# Designing a nanobody against a mitochondrial translocase subunit

The target is a mitochondrial import inner membrane translocase subunit from Eurotiomycetidae, or possibly one domain of it: MDQSLDVSKLSDADKKELSQHLQNESQKAAIQQNVHHLADTCWKKCITSKITSGRLDKNEEACASNCVDRWMDTNLAVLKHLETLQRQ

The starting binder is a 121-residue nanobody: QVQLVESGGRLVQTGGSLRLSCAASGDTSSIFMVGWFRQAPGKEREFVAAINWIGSRTYYADSVAGRFTISRDNAKNTVALQMNSLKPEDTAIYYCAAQVGFNLENPKLYWGQGTQVTVSS

In silico complex, binder last:
Amino acid sequence: MDQSLDVSKLSDADKKELSQHLQNESQKAAIQQNVHHLADTCWKKCITSKITSGRLDKNEEACASNCVDRWMDTNLAVLKHLETLQRQ
Amino acid sequence: QVQLVESGGRLVQTGGSLRLSCAASGDTSSIFMVGWFRQAPGKEREFVAAINWIGSRTYYADSVAGRFTISRDNAKNTVALQMNSLKPEDTAIYYCAAQVGFNLENPKLYWGQGTQVTVSS
């Protein structure tokens, strides 16, 4: 028995609900990818010594927090820079 | 493909309030940040406000900080700009822009057509 969803048999209301769900799941996936990339970038910059206690020290924690903040402000800078390039 | 449609621009009196809306459609899952820009006649377009797509951070130009509030409704794929204490200097065409591209890879900026805001004395 074919267990795949047959979209052609859904009502218009069901199609709208399915589309919204898929969009929400796609947005969650994009956020997760963003967090993974951010975590990897900040880890490589901030964790330079062996972790022996399972906790970050004060300097590592401050570095990671600053790294996250810088990354978010960089995204705003990119937005503004793209706007400048598209002026004319 | 992302399409943006602004709405809500109109004539208002100095000191008044106005709410602009930017509706996004198409492949909105790739939107990373949404911003508002404005351009008055004879001036360069300038940044007004921005919000990341998940809504956790907002940014404002100094000239509008404290008077304008950017927000989003993720369920409706809309971003709003609440404009209070309007001044004649706020008169401009307001444009919504969406930054597409994950983690700065191949970022692109998509624009709406603009909505006119006119603040009379």

The site is a largely helical surface within target residues 20–87, mixing polar and hydrophobic side chains. The starting nanobody has no reliable placement on the target. Numbering is sequential along each chain, without an antibody scheme, and all mutations are in the binder. Every structure and outcome here is computed, and none comes from an assay.

## 1. T28F and L109Y

Note: T28F (CDR1) with L109Y (CDR3) is expected to weaken the complex. The binder lacks a dependable pose with or without these aromatic rings, so contacts cannot explain the drop. The starting sequence remains the working design.

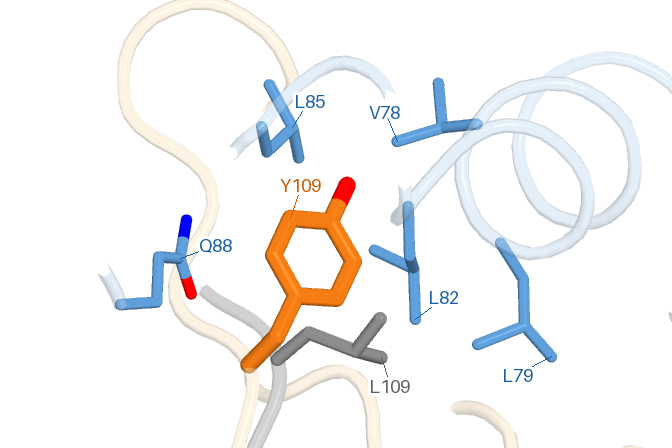
L109Y near target V78, L79 and L82, with the old binder overlaid on the new pose (old side chain gray, new orange, target residues blue). Each close-up shows one of several predicted models, with close polar atoms joined by dashes; the discussion ignores those that don't recur across predictions.

## 2. G55L and Q99L

Following G55L (CDR2) and Q99L (CDR3), the target is predicted to be bound better. A defined pose emerges, with binder L55 against target M72 and binder L99 against target N75, V78 and L79. The leucines plausibly supply nonpolar surface that glycine and glutamine lacked. This becomes the working design.

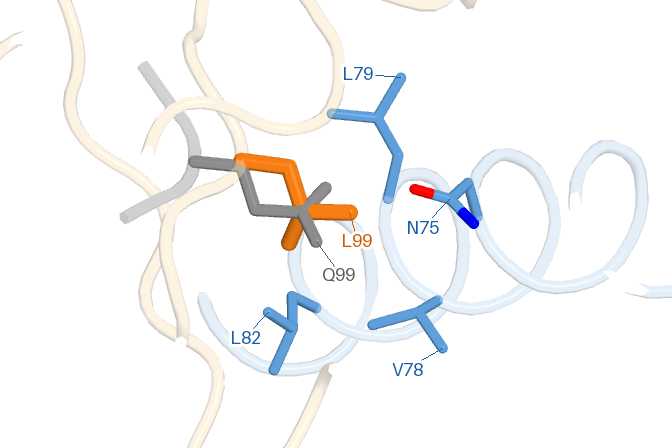
Q99L with target N75, V78, L79 and L82.

## 3. Y59W and P107G

If we introduce Y59W (CDR2) and P107G (CDR3), we expect roughly steady binding. Tryptophan keeps tyrosine's contact with target L76 and hydrogen bond to D73, but meets target M72 through packing instead of a backbone hydrogen bond. Glycine gives up most of proline's contact with target V78 and L82. Neither mutation is kept.

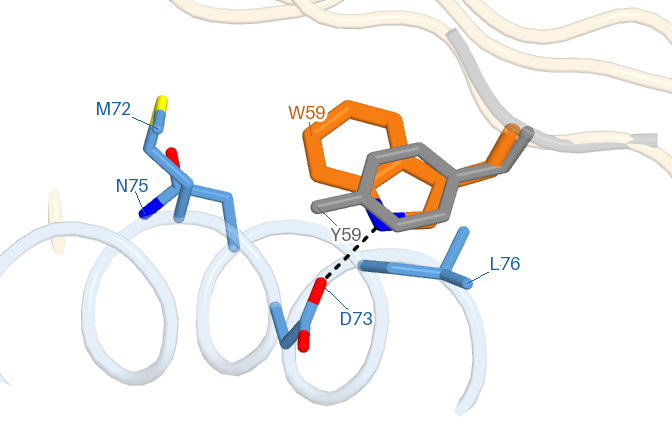
Y59W with target M72, D73, N75 and L76.

## 4. T28R and F32N

Note: T28R with F32N, both in CDR1, is expected to strengthen the complex. Arginine preserves threonine's hydrogen bond to target Q27. Where phenylalanine rested against target N34, asparagine now hydrogen-bonds to target N75. Polar side chains may suit these amide-bearing partners, though the two effects cannot be separated. Both join the working design.

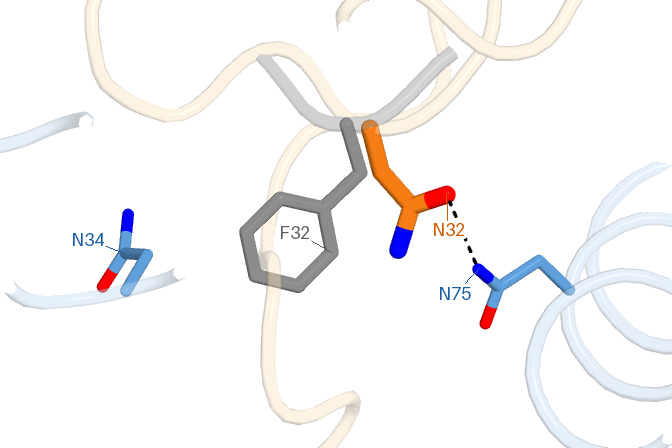
F32N with target N34 and N75.

## 5. M33A, G35D and Y59I

Following M33A and G35D (CDR1) plus Y59I (CDR2), predicted binding is far worse, and the pose becomes uncertain. Methionine had covered target N75, L76 and L79, while tyrosine hydrogen-bonded to target M72 and D73. Their replacements can do less, and aspartate brings charge near target L79. Any of these could be responsible, and all are dropped.

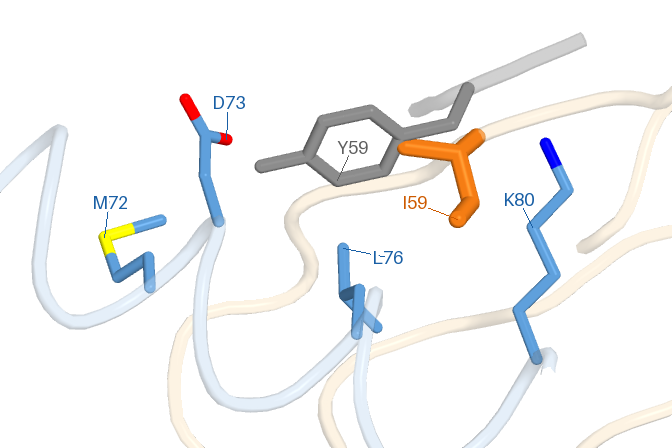
Y59I with target M72, D73, L76 and K80.

## 6. M33Q, N52I and I54V

If we introduce M33Q (CDR1) with N52I and I54V (CDR2), the model gives tighter binding. Glutamine retains methionine's contact with target L79 and adds a hydrogen bond to the target's N75 backbone. Isoleucine 52 lies against target M72, as asparagine did. Position 54 shifts from target I31 to N34, V35, W71 and M72, suggesting that the smaller valine seats more fully. All three carry forward.

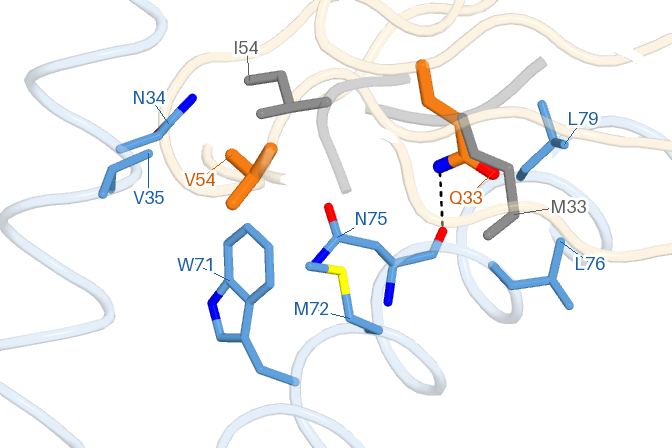
M33Q and I54V with target N34, V35, W71, M72, N75 and L79.

## 7. R57V, F102Y and L109I

Note: R57V (CDR2) with F102Y and L109I (CDR3) is expected to weaken the complex greatly. No reliable pose remains. Valine cannot reproduce arginine's salt bridge to target D69, and isoleucine may fit differently from leucine against target L79, L82 and E83. Tyrosine adds a hydroxyl to the ring that met target Q33 and N34. The working design stands.

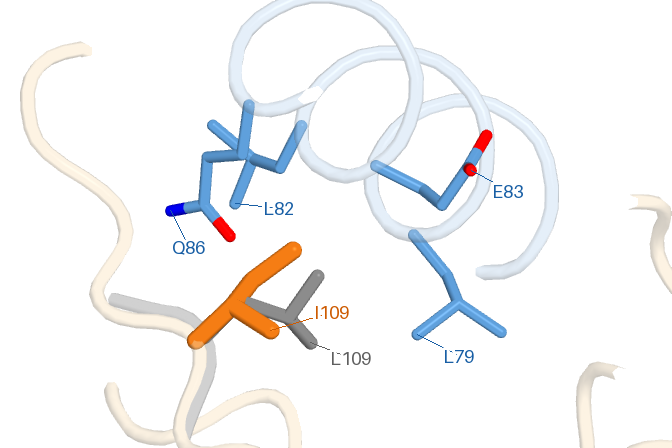
L109I near target L79, L82, E83 and Q86, with the mutant overlaid on the earlier pose.

## 8. D27E and Y59D

Following D27E (CDR1) and Y59D (CDR2), the target is predicted to be bound less well. Position 27 loses its marginal contact with target Q23. Aspartate 59 gains a salt bridge to target K80 but forfeits tyrosine's hydrogen bonds to target M72 and D73, apparently a poor exchange. Both are discarded.

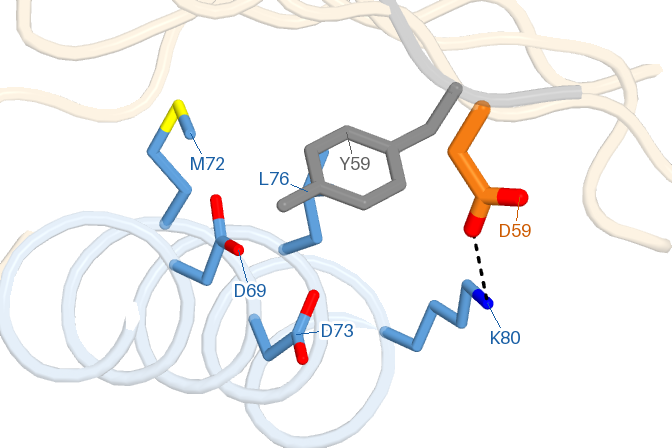
Y59D with target M72, D73, L76 and K80.

## 9. R28G and V54G

If we introduce R28G (CDR1) and V54G (CDR2), we expect much looser binding. Position 28 loses its hydrogen bonds to target Q23, N24 and Q27. Position 54 leaves target N34, V35, W71 and M72 and only grazes I31. Stripping side chains from two separate patches probably explains the large drop, and neither glycine is kept.

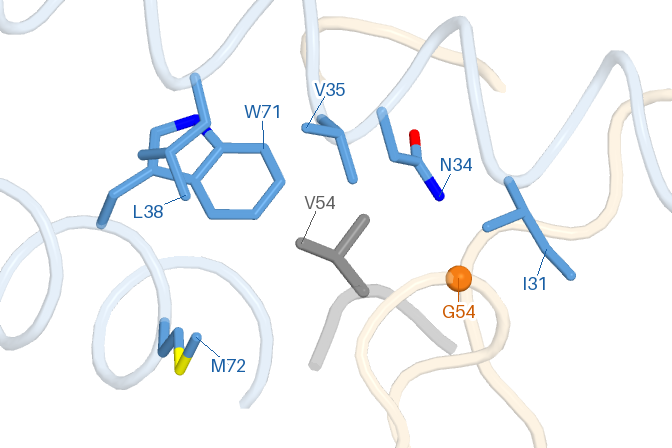
V54G with target I31, N34, V35, W71 and M72.

## 10. Q33I and V54L

Note: Q33I (CDR1) with V54L (CDR2) is expected to weaken the complex. Isoleucine covers target N75, L76 and L79 but cannot make glutamine's hydrogen bond. Leucine contacts target I31 instead of the patch around V35 and W71, perhaps because it is too long for valine's place. The working design is unchanged.

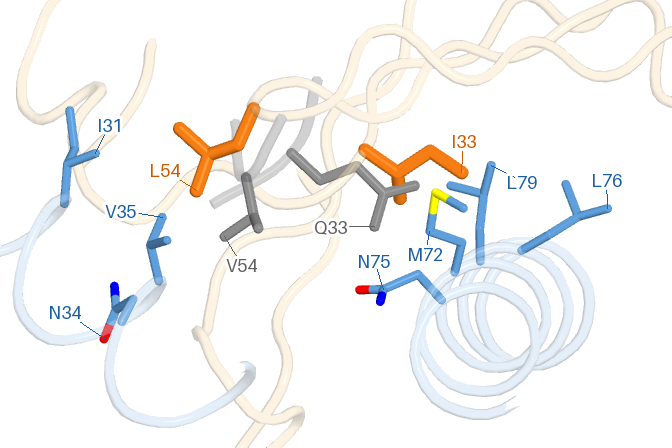
V54L and Q33I with target I31, V35, N75, L76 and L79.

## 11. R28H and F102L

Following R28H (CDR1) and F102L (CDR3), the target is predicted to be bound about as well as before. Histidine keeps the backbone hydrogen bonds to target Q23 and Q27 and the side-chain bond to N24, losing only the side-chain bond to Q27. Position 102 moves from target Q33 and N34 to A30. Both substitutions seem tolerated, but neither is adopted.

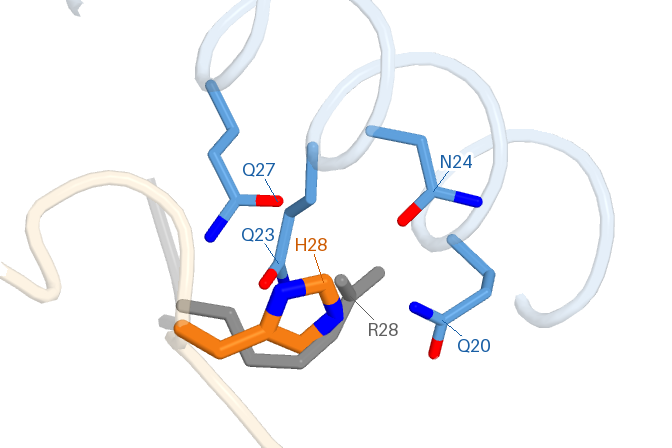
R28H with target Q23, N24 and Q27.

## 12. S29Y and G35I

If we introduce S29Y and G35I in CDR1, predicted binding is much looser, with no trustworthy pose. Serine sat against target S26, and glycine just reached target L79. Bulkier residues may crowd the interface or disturb the nanobody's own packing. Both are dropped.

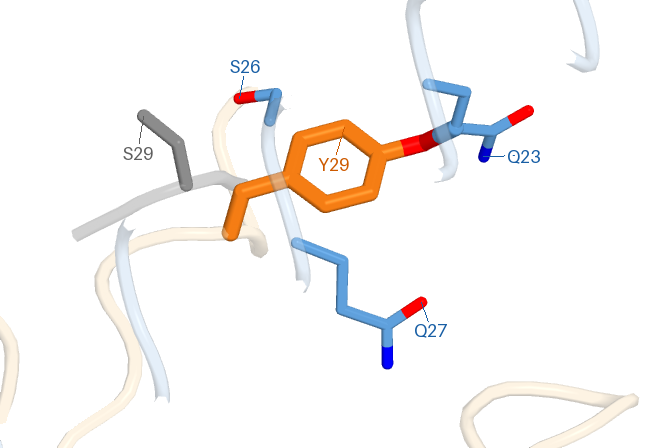
S29Y with target Q23, S26 and Q27.

## 13. N32G and F102Y

Note: N32G (CDR1) with F102Y (CDR3) is expected to leave the complex essentially unchanged. Asparagine only brushes target N34 and N75 in the working design, so glycine has little to lose. Tyrosine keeps phenylalanine's contact with target N34, making F102Y a less likely cause of the drop in mutant 7. The working design stays.

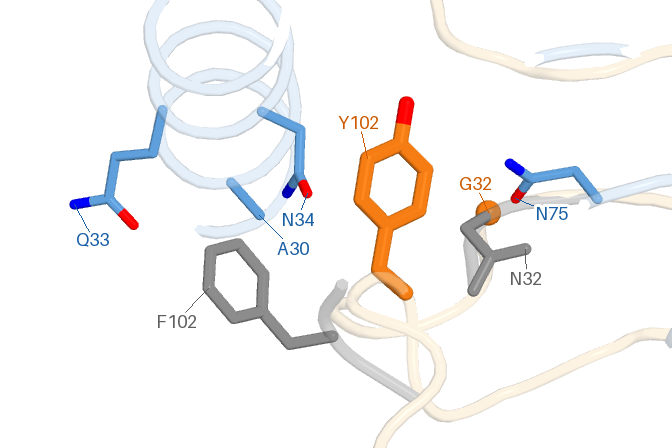
F102Y and N32G with target Q33, N34 and N75.

## 14. W53S and P107A

Following W53S (CDR2) and P107A (CDR3), the target is predicted to be bound better. Serine still contacts target I31, while alanine keeps only a trace of proline's contact with target V78 and L82. The gain may be indirect, with smaller residues letting the loops settle: binder N32 regains its hydrogen bond to target N75, binder L55 reaches target V35, and binder L109 reaches target Q86. This becomes the working design.

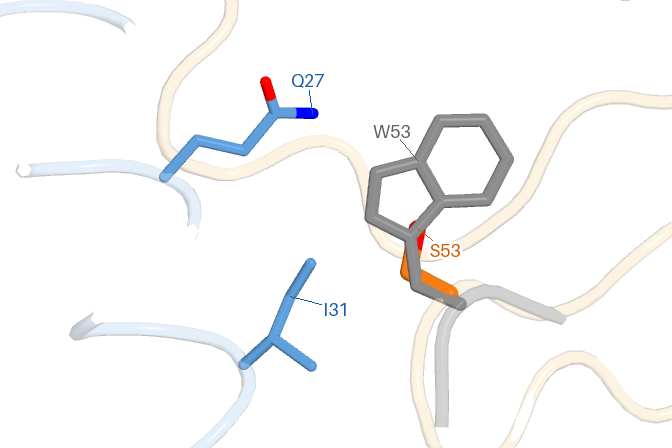
W53S with target Q27 and I31.

## 15. S29R, A50P and L99I

If we introduce S29R (CDR1), A50P (CDR2) and L99I (CDR3), we expect far looser binding. The pose is no longer dependable. Arginine adds bulk beside target S26, proline may distort a strand near target L76 and L79, and isoleucine reshapes the contact with target V78 and L79. The cause is unresolved, and none is kept.

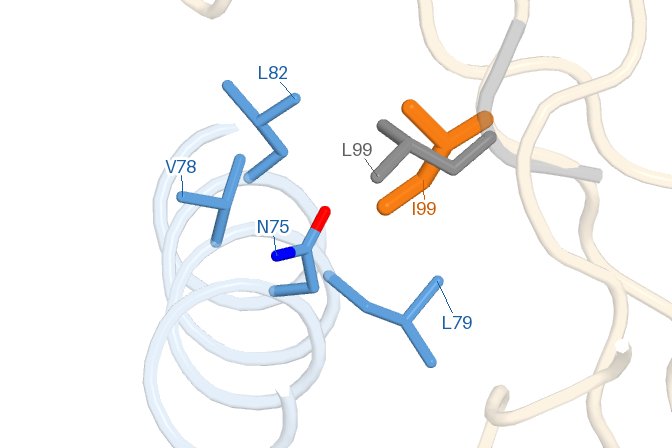
L99I near target N75, V78, L79 and L82, with the mutant overlaid on the earlier pose.

## 16. V54I and L55G

Note: V54I with L55G, both in CDR2, is expected to weaken the complex sharply. Position 54 keeps target W71 but trades V35 for N34. Glycine also loses leucine's contact with target V35 and hardly reaches M72. Uncovering this hydrophobic patch is a likely cost, and the working design retains valine and leucine.

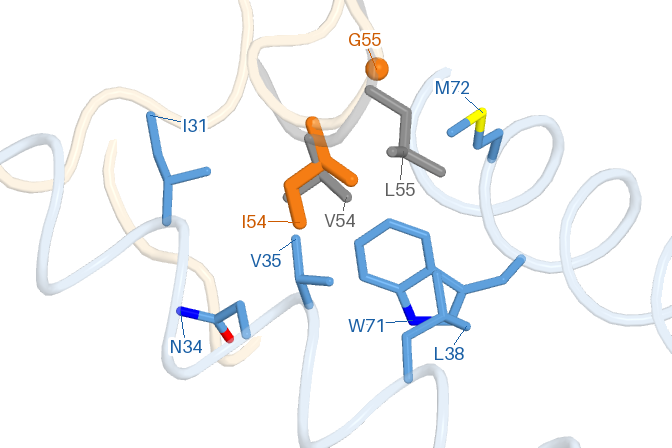
V54I and L55G with target N34, V35, W71 and M72.

## 17. R28N, V54N and L109T

Following R28N (CDR1), V54N (CDR2) and L109T (CDR3), predicted binding is far worse, and the binder cannot be placed reliably. Asparagine lacks arginine's reach toward target N24 and Q27. The other mutations put polar groups where valine met target V35 and W71 and leucine met target L82, which may also hurt. All are discarded.

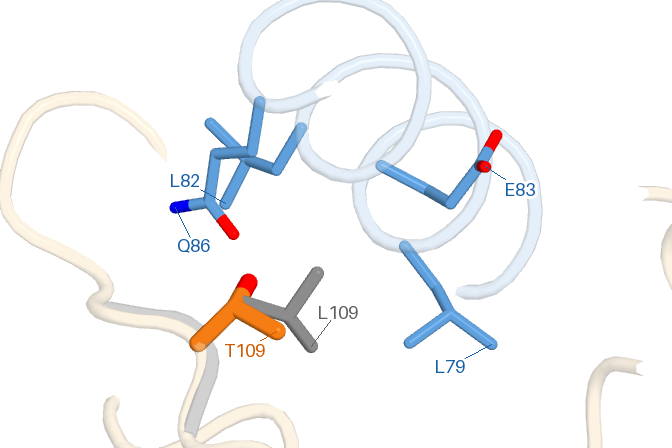
L109T near target L82, E83 and Q86, with the mutant overlaid on the earlier pose.

## 18. S29N and N32G

If we introduce S29N and N32G in CDR1, the model gives much looser binding. Asparagine 29 adds a hydrogen bond to target S26, but binder R28 loses its side-chain bonds to target N24 and Q27. Glycine 32 removes a hydrogen bond to target N75 that the working design lacked when mutant 13 tolerated it. Either change could matter, and neither is kept.

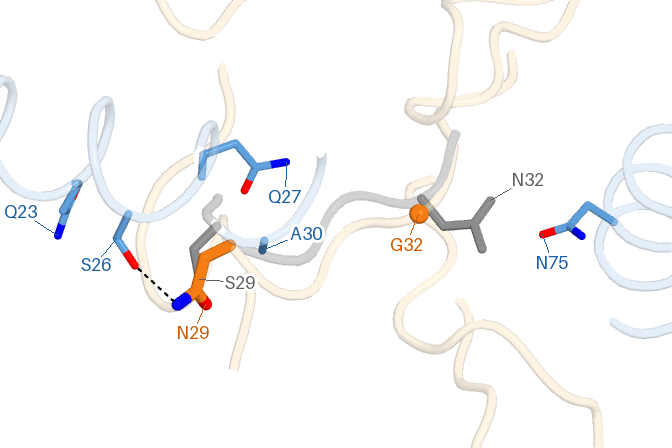
S29N and N32G with target S26, Q27 and N75.

## 19. N32F and V54I

Note: N32F (CDR1) with V54I (CDR2) is expected to weaken the complex greatly. Phenylalanine exchanges the hydrogen bond to target N75 for contact with N34. Isoleucine touches more than valine did, adding target N34 and M72, but binder L55 loses target V35 and binder L104 loses target N75. The extra bulk may displace these neighbors. Both are dropped.

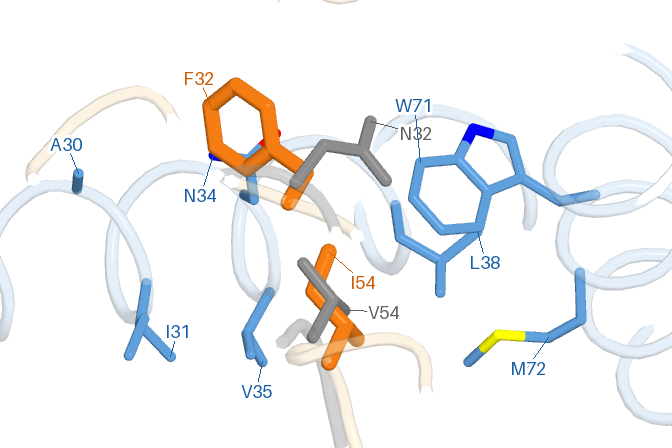
V54I and N32F with target N34, V35, W71 and M72.

## The best design

Mutant 14 is the best overall, with a confidently modelled interface and far better predicted binding than the start. It carries T28R, F32N, M33Q, N52I, W53S, I54V, G55L, Q99L and P107A.

Final sequence: QVQLVESGGRLVQTGGSLRLSCAASGDRSSINQVGWFRQAPGKEREFVAAIISVLSRTYYADSVAGRFTISRDNAKNTVALQMNSLKPEDTAIYYCAALVGFNLENAKLYWGQGTQVTVSS

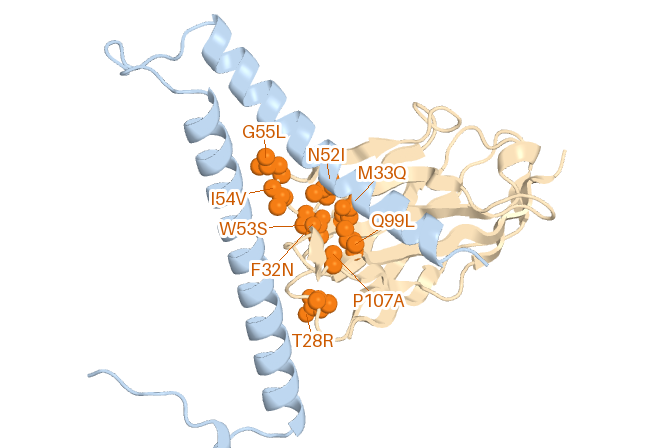
The final complex, with the target pale blue, the binder pale orange and side chains that differ from the start as orange spheres.

## What this target wants

Because mutations always came in groups, preferences at single positions are inferences. The predictions favor hydrophobic cover of two target patches. Binder I52, V54 and L55 share target V35, W71 and M72, with valine the apparent best size at 54. Binder L99, L104 and L109 cover target V78, L79 and L82.

They also favor polar partners around these patches: arginine or histidine at binder 28 for target Q23, N24 and Q27, amides at binder 32 and 33 for target N75, binder R57 for target D69, and a hydrogen-bonding aromatic at binder 59 for target D73. Untested framework residues extend the interface, with binder F37 and F47 against target L79 and L76, respectively, and salt bridges from binder E44 to target R87 and binder R45 to target E83.

Small residues suit binder 53 and 107, and 102 tolerates some variety. The predictions argue against enlarging binder 29 or 35, putting glycine at 28, 54 or 55, and replacing V54, L99 or L109, even with close relatives.